# A nanobody against Methanocella ribonuclease P protein component 4

A loop proline sat at the heart of the site on Methanocella ribonuclease P protein component 4, with aromatic side chains of the starting nanobody gathered around it. Every structure and binding outcome here was computed rather than measured.

Target: MKGKSKKGRDQRSFNVDLANQRIERLFEMAAEVYPERPDLADRYVDIARRISMRHRVSIPRELKRNVCKDCYAYLRPGSNARVRADGHNVVITCLKCGGVRRYPYK

Starting nanobody: EVQLVESGGGLVEAGGSLRLSCVASGLSSSNSAMAWFRQVPGQEREFVSHISGSKRMVYYADSVKGRFTISRDNAKNAMYLQMNELKPDDTAVYYCAASKSKDFFAEISKFYKFWGQGTQVTVSS

Computed backbone of the complex, before any changes:
Amino acid sequence: MKGKSKKGRDQRSFNVDLANQRIERLFEMAAEVYPERPDLADRYVDIARRISMRHRVSIPRELKRNVCKDCYAYLRPGSNARVRADGHNVVITCLKCGGVRRYPYK
Amino acid sequence: EVQLVESGGGLVEAGGSLRLSCVASGLSSSNSAMAWFRQVPGQEREFVSHISGSKRMVYYADSVKGRFTISRDNAKNAMYLQMNELKPDDTAVYYCAASKSKDFFAEISKFYKFWGQGTQVTVSS
Repeated sequence: MKGKSKKGRDQRSFNVDLANQRIERLFEMAAEVYPERPDLADRYVDIARRISMRHRVSIPRELKRNVCKDCYAYLRPGSNARVRADGHNVVITCLKCGGVRRYPYK
Repeated sequence: EVQLVESGGGLVEAGGSLRLSCVASGLSSSNSAMAWFRQVPGQEREFVSHISGSKRMVYYADSVKGRFTISRDNAKNAMYLQMNELKPDDTAVYYCAASKSKDFFAEISKFYKFWGQGTQVTVSS
């Protein structure tokens, strides 16, 4: 039984792998430029999100936390993201839009 | 069992310096991100600084950037916070915290599972 051709599956795997590499690179670039150009950091995250949607590739969970879920700004802990611990949760507040997320750690 | 022990706190005049130390046991130092938090009575613990296990990712709260420097010595399982140009607003109990993840956000369900007992820093004017 033949499903999709081997060439078609190989091309999708290659495209997915490239998309993942580009997403990770963009988040690295965002982290590097943020102190001088937070507007560029936001732009790099936006590009990464577009790549994620176009290729249907999830942004890794750990990198999603560097993106505000409400306004999509790049979040830098202690700068535009206030980080507090309340004994049960780490509470992250985006200082740009006021969005709040709570993450249990126990 | 993971244990974190802070030291180096004390009383210092405004403008002065202190160096805090945190020694960890029971952690693989290269696989653990570490952080400093501080707490004023009646408030939640506030993020101060973070260093990844690889030392490549270092973050500072804006209120301390340029005055505080975080570093670590993975061979000694130790983390340090050099605090310069101290202000009365820096008065707090400083806590060392650690995660089994190498990065601050890398494992959301395992944020800073381990905490020290705290060391008091008091900055007089």

Numbering runs sequentially along each chain, with no antibody scheme. The binder's framework F47 lay against that proline, target P77, and both F47 and R45 made backbone hydrogen bonds to a target strand, at V83 and A85 respectively. Each trial was compared with the incumbent, the best design up to then.

## The proline loop and neighbouring strands

In the first trial, the Y59W form was predicted to perform worse than the incumbent. Binder Y59, in CDR2, had rested on target R76 and P77, whereas the variant could not be placed reliably. The larger indole may have fitted that surface poorly.

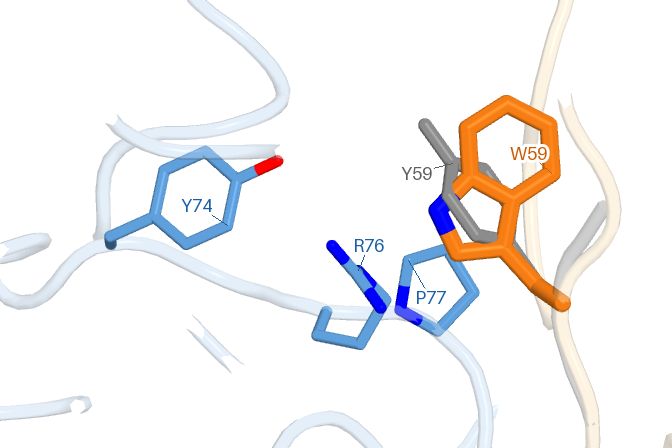
Y59W overlaid on the earlier pose near target Y74, R76 and P77, with the old side chain gray, the new orange and target residues blue. In every panel, a dashed line is a polar contact in that particular model; the description keeps to bonds found in a majority of the models.

Introducing Y59R lowered the predicted affinity, again leaving no dependable pose. Arginine gave up the aromatic ring and would have brought positive charge near target R76, a plausible source of repulsion.

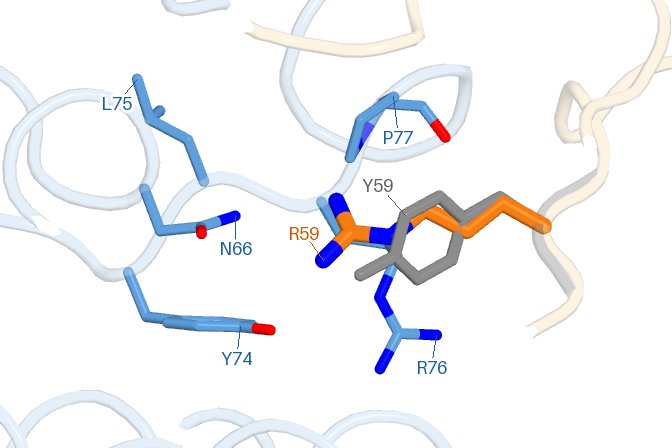
Y59R overlaid on the earlier pose near target N66, R76 and P77.

After I108V, binding appeared reduced in the model. This CDR3 isoleucine had packed against target R65 and Y103. With valine the placement became uncertain, perhaps because the starting arrangement needed the longer reach.

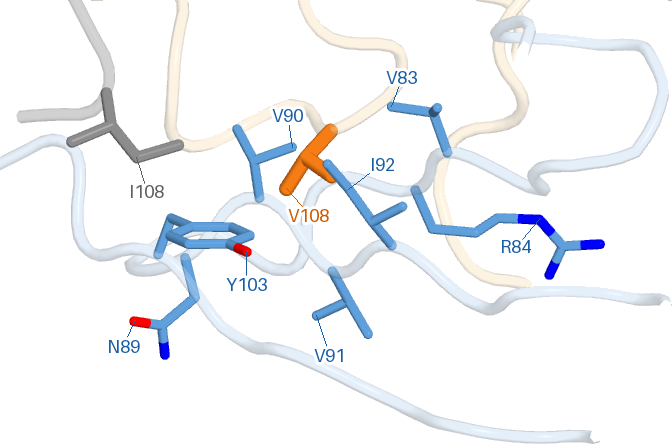
I108V overlaid on the earlier pose near target V90, I92 and Y103.

With F104M, F105L, A106H and I108Y together, predicted affinity decreased. Binder F104 had leaned on target P77 and binder F105 on target N66, while binder A106 only grazed target E62. No convincing complex emerged, and no single swap could be blamed.

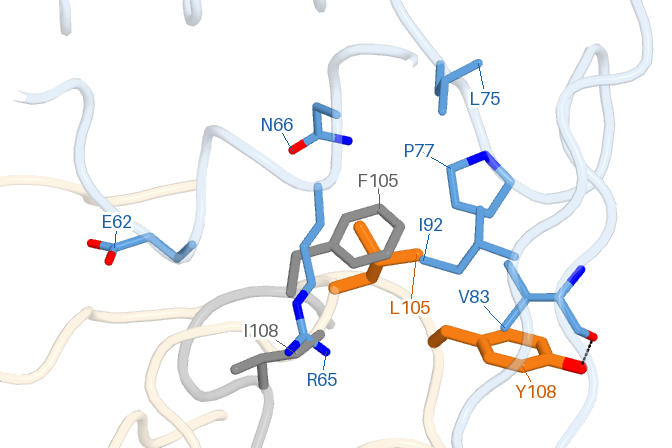
F105L and I108Y near target R65, N66 and I92.

The S109M form was expected to grip the target less tightly. The CDR3 serine had only brushed target P104, so the old contacts hardly explained why the pose became unreliable.

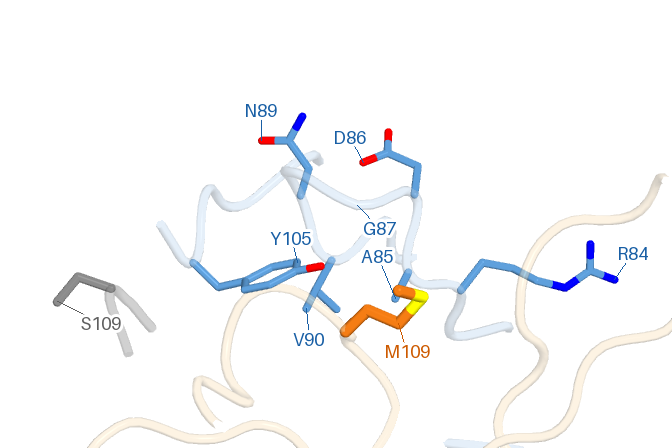
S109M overlaid on the earlier pose near target D86, V90 and Y105.

Combining F105Y, I108L, S109N and F111Q was a predicted setback, without a credible pose. Binder F111 had covered target V90 and I92. Polar glutamine would suit that greasy patch poorly, though its effect was not isolated.

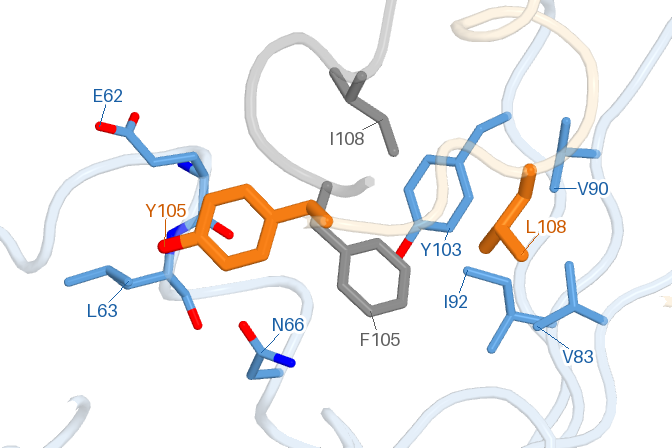
F105Y and I108L overlaid on the earlier pose near target N66, I92 and Y103.

The form carrying Y59H, F104L, F105Y and I108M performed worse in the calculation. Two of the rings around target P77 changed at once, and the binder's position was left unresolved.

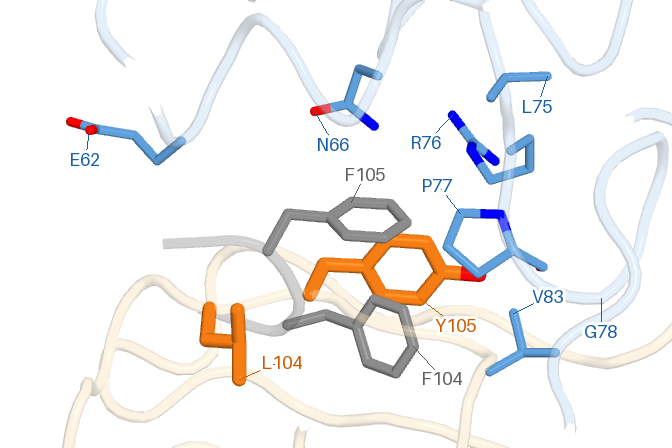
F105Y and F104L overlaid on the earlier pose near target N66, R76 and P77.

Introducing Y59I, F104W, I108Y and F111M also lowered predicted affinity. The new side chains were largely hydrophobic, yet gave no trustworthy pose, suggesting that shape mattered as well. The starting design remained the incumbent.

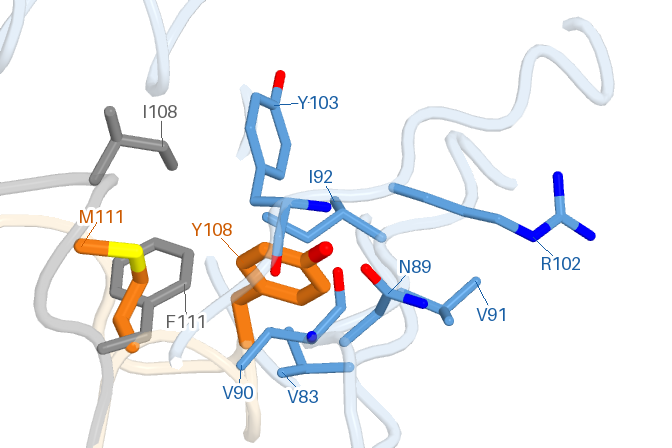
I108Y and F111M overlaid on the earlier pose near target V90, I92 and Y103.

## CDR3, CDR2 and the surface around target E62

After D103G and A106D, modelled binding improved, and both swaps were kept. Binder position 103 had no lasting contact before or after, and position 106 lost its faint touch on target E62. Framework W115 gained packing against target Y105. The benefit may have come indirectly, through the shape of CDR3.

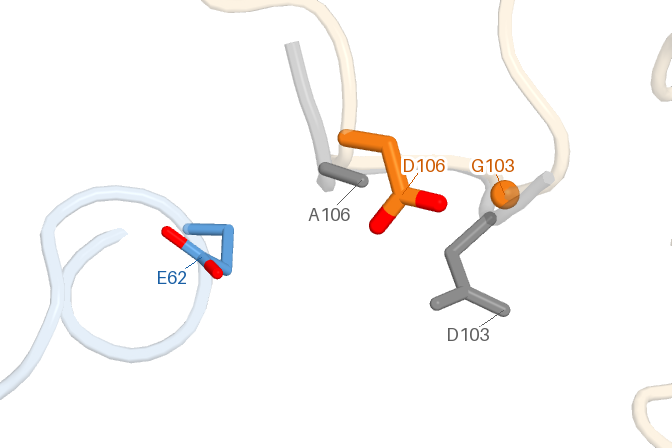
A106D and D103G with target E62.

The M57W variant's predicted affinity increased greatly, making it the incumbent. The CDR2 methionine had held no stable contact. Tryptophan packed against target F27, E28, E62 and L63 and hydrogen-bonded to E62, while binder R56 gained a salt bridge to target E24. A broad ring with an NH donor seemed well matched to this hydrophobic patch edged with acids.

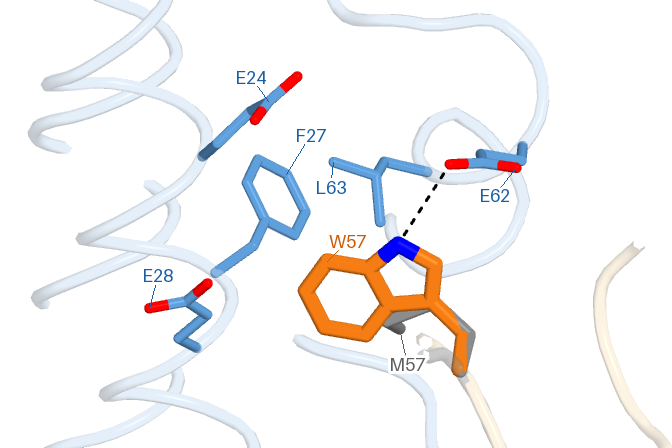
M57W near target F27, E28, E62 and L63, with the old binder overlaid on the new pose.

The Y59L form was predicted to grip far less tightly. By now binder Y59 hydrogen-bonded to target N66 as well as lying on R76 and P77. Leucine offered neither ring nor hydroxyl, and no reliable pose survived.

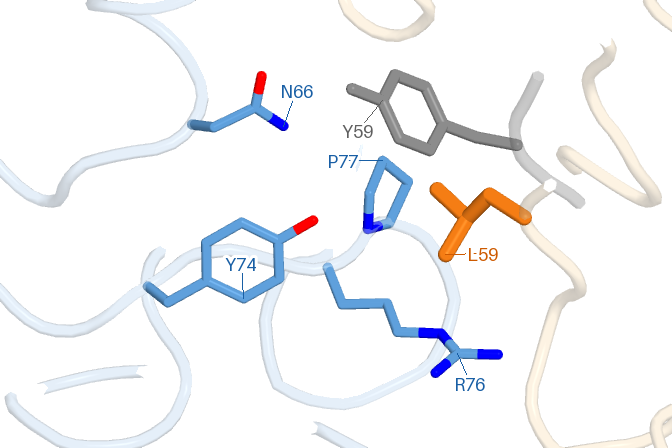
Y59L near target N66, R76 and P77.

## The CDR loops and the margins of the site

Y112I was a predicted improvement and was carried forward. The CDR3 tyrosine had packed on target V90, while isoleucine made no persistent contact. Binder S54 gained a hydrogen bond to target E62, and binder F105 gained packing and a backbone hydrogen bond with target R65. Binder R45 and F111 lost packing on target A85 and R65, respectively. The smaller residue probably let the loop settle differently.

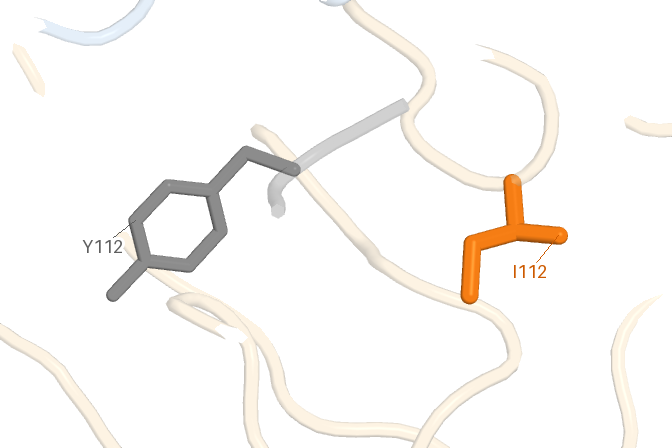
Y112I, with the old binder overlaid on the new pose and no target residue close enough to draw.

The form with S54P, R56Y, Y59F and K110R performed far worse in the prediction, and its pose shifted. Binder position 54 lost its hydrogen bond to target E62, and 56 its salt bridges to target E24 and E28. Binder F59 kept the ring packing but could not hydrogen-bond to target N66. Binder R110 came near the like-charged target R61. Any of these changes could have contributed.

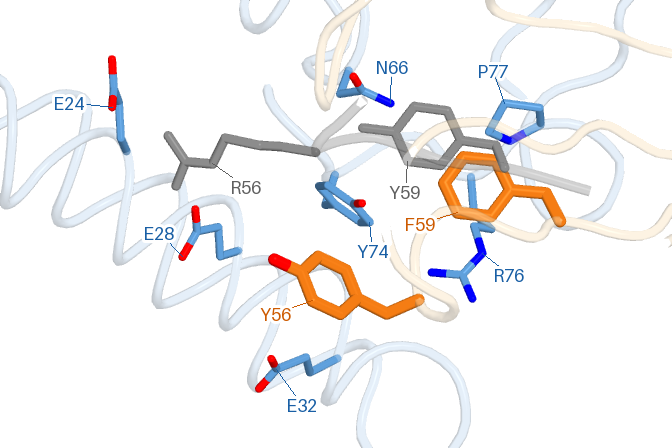
Y59F and R56Y near target E24, E28, N66 and P77.

Introducing S28T lowered predicted affinity. Neither residue at this CDR1 position engaged the target. Framework F37 lost its packing on target A85, but the contacts offered no clear reason why.

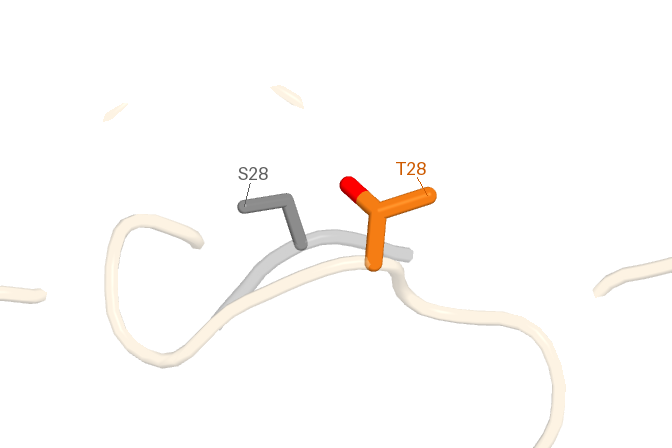
S28T, with no target residue close enough to draw.

After K110S, computed binding was reduced. The CDR3 lysine had packed against target P104 and Y105 and made a backbone hydrogen bond to P104. Serine merely skimmed P104, and binder S54 lost its bond to target E62. Lysine's long aliphatic stem may have helped seat the loop.

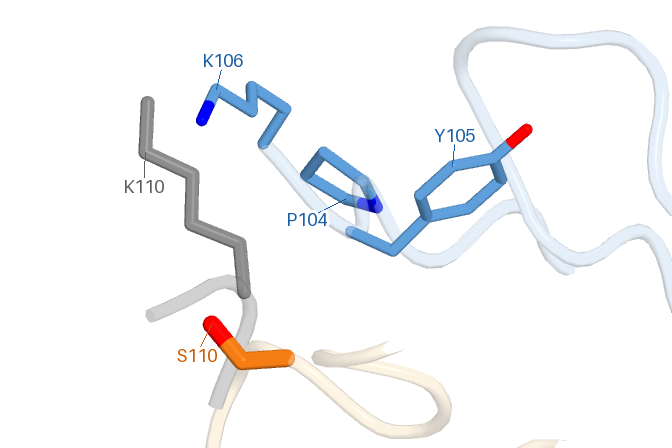
K110S near target P104, Y105 and K106.

## CDR3 and the hydrophobic strand face

With S54E, S101N, F105P and I108F, predicted affinity fell sharply. In the incumbent, binder F105 now packed on target R65, P77, V83, V90 and I92. Proline, which has no backbone NH, lost that packing and the hydrogen bond to R65. Binder E54 lost the serine's bond to target E62, which it would tend to repel. The pose moved, and although binder F108 reached target I92, the R56 salt bridges from the binder disappeared.

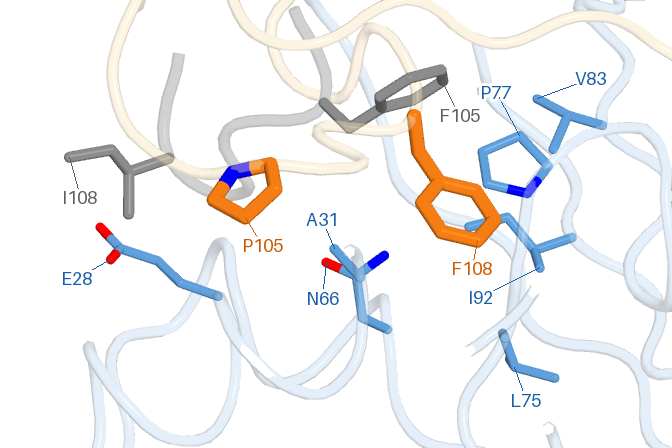
F105P and I108F near target N66, V83 and I92, with the old binder overlaid on the new pose.

The form with S101G, F105I, I108Y and F111S was modelled as gripping more tightly and became the incumbent. Binder I105 kept the backbone bond to target R65 and packed on R65, V90, I92 and Y103. Binder Y108 lay against target R61, which isoleucine had scarcely reached. Binder G101 and S111 made no lasting contacts, and F111 had already left the strand face. I108Y had appeared in earlier losing combinations, so context probably mattered, and no swap could take sole credit.

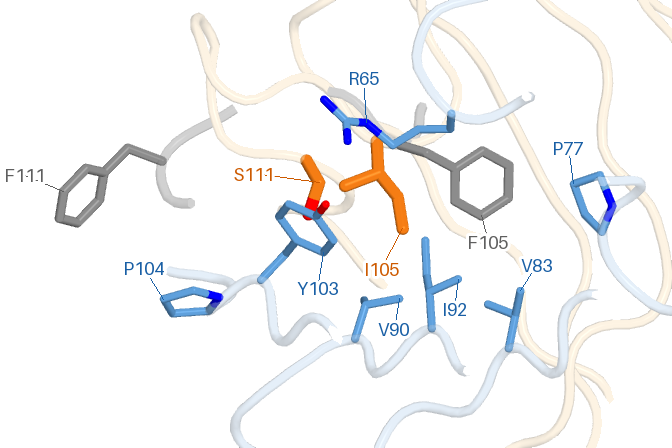
F105I and F111S near target R65, V90, I92 and Y103.

Y108D was likely a wash in predicted binding, and tyrosine stayed. Aspartate made only glancing contact with target R61, so the ring's packing seemed dispensable, or was perhaps offset by charge attraction.

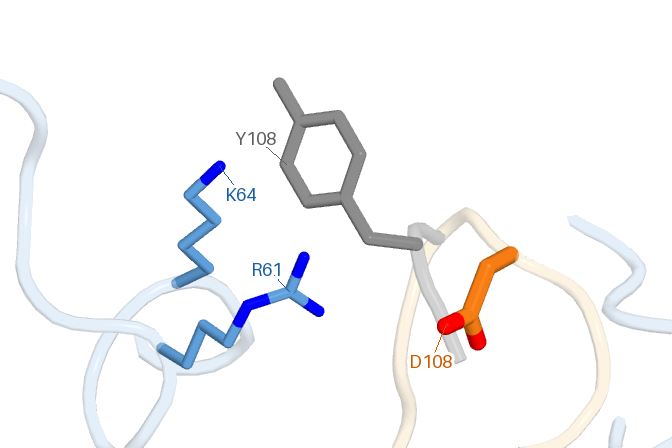
Y108D near target R61 and K64.

## The whole interface

The best design carried M57W, S101G, D103G, F105I, A106D, I108Y, F111S and Y112I. It was predicted to bind far better than the start, with a confidently modelled interface in which binder D106 now formed a salt bridge with target R61.

Final nanobody: EVQLVESGGGLVEAGGSLRLSCVASGLSSSNSAMAWFRQVPGQEREFVSHISGSKRWVYYADSVKGRFTISRDNAKNAMYLQMNELKPDDTAVYYCAASKGKGFIDEYSKSIKFWGQGTQVTVSS

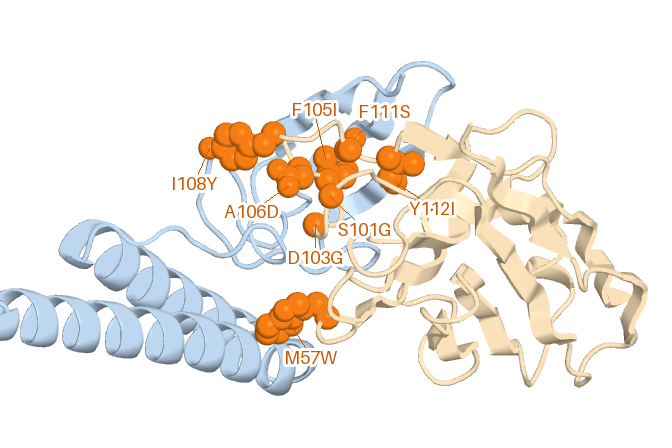
The final complex, with the target pale blue, the binder pale orange and side chains that differ from the start as orange spheres.

The predictions favored tryptophan at binder 57 against target F27 and L63, the largest gain from a lone swap. They also favored tyrosine at binder 59, with its ring on target P77 and its hydroxyl available to N66. The best models paired binder S54 and R56 with the target's acids, placed a hydrophobic residue at binder 105 over target V90 and I92, and preserved the framework's backbone bonds to target V83 and A85.

Within CDR3, lysine was preferred to serine at 110 and isoleucine to tyrosine at 112, while 108 accepted tyrosine or aspartate in the final setting. The predictions argued against replacing binder Y59 and, less certainly because the swaps came in groups, against proline at 105 or stripping CDR2 of its partners for target E24, E28 and E62.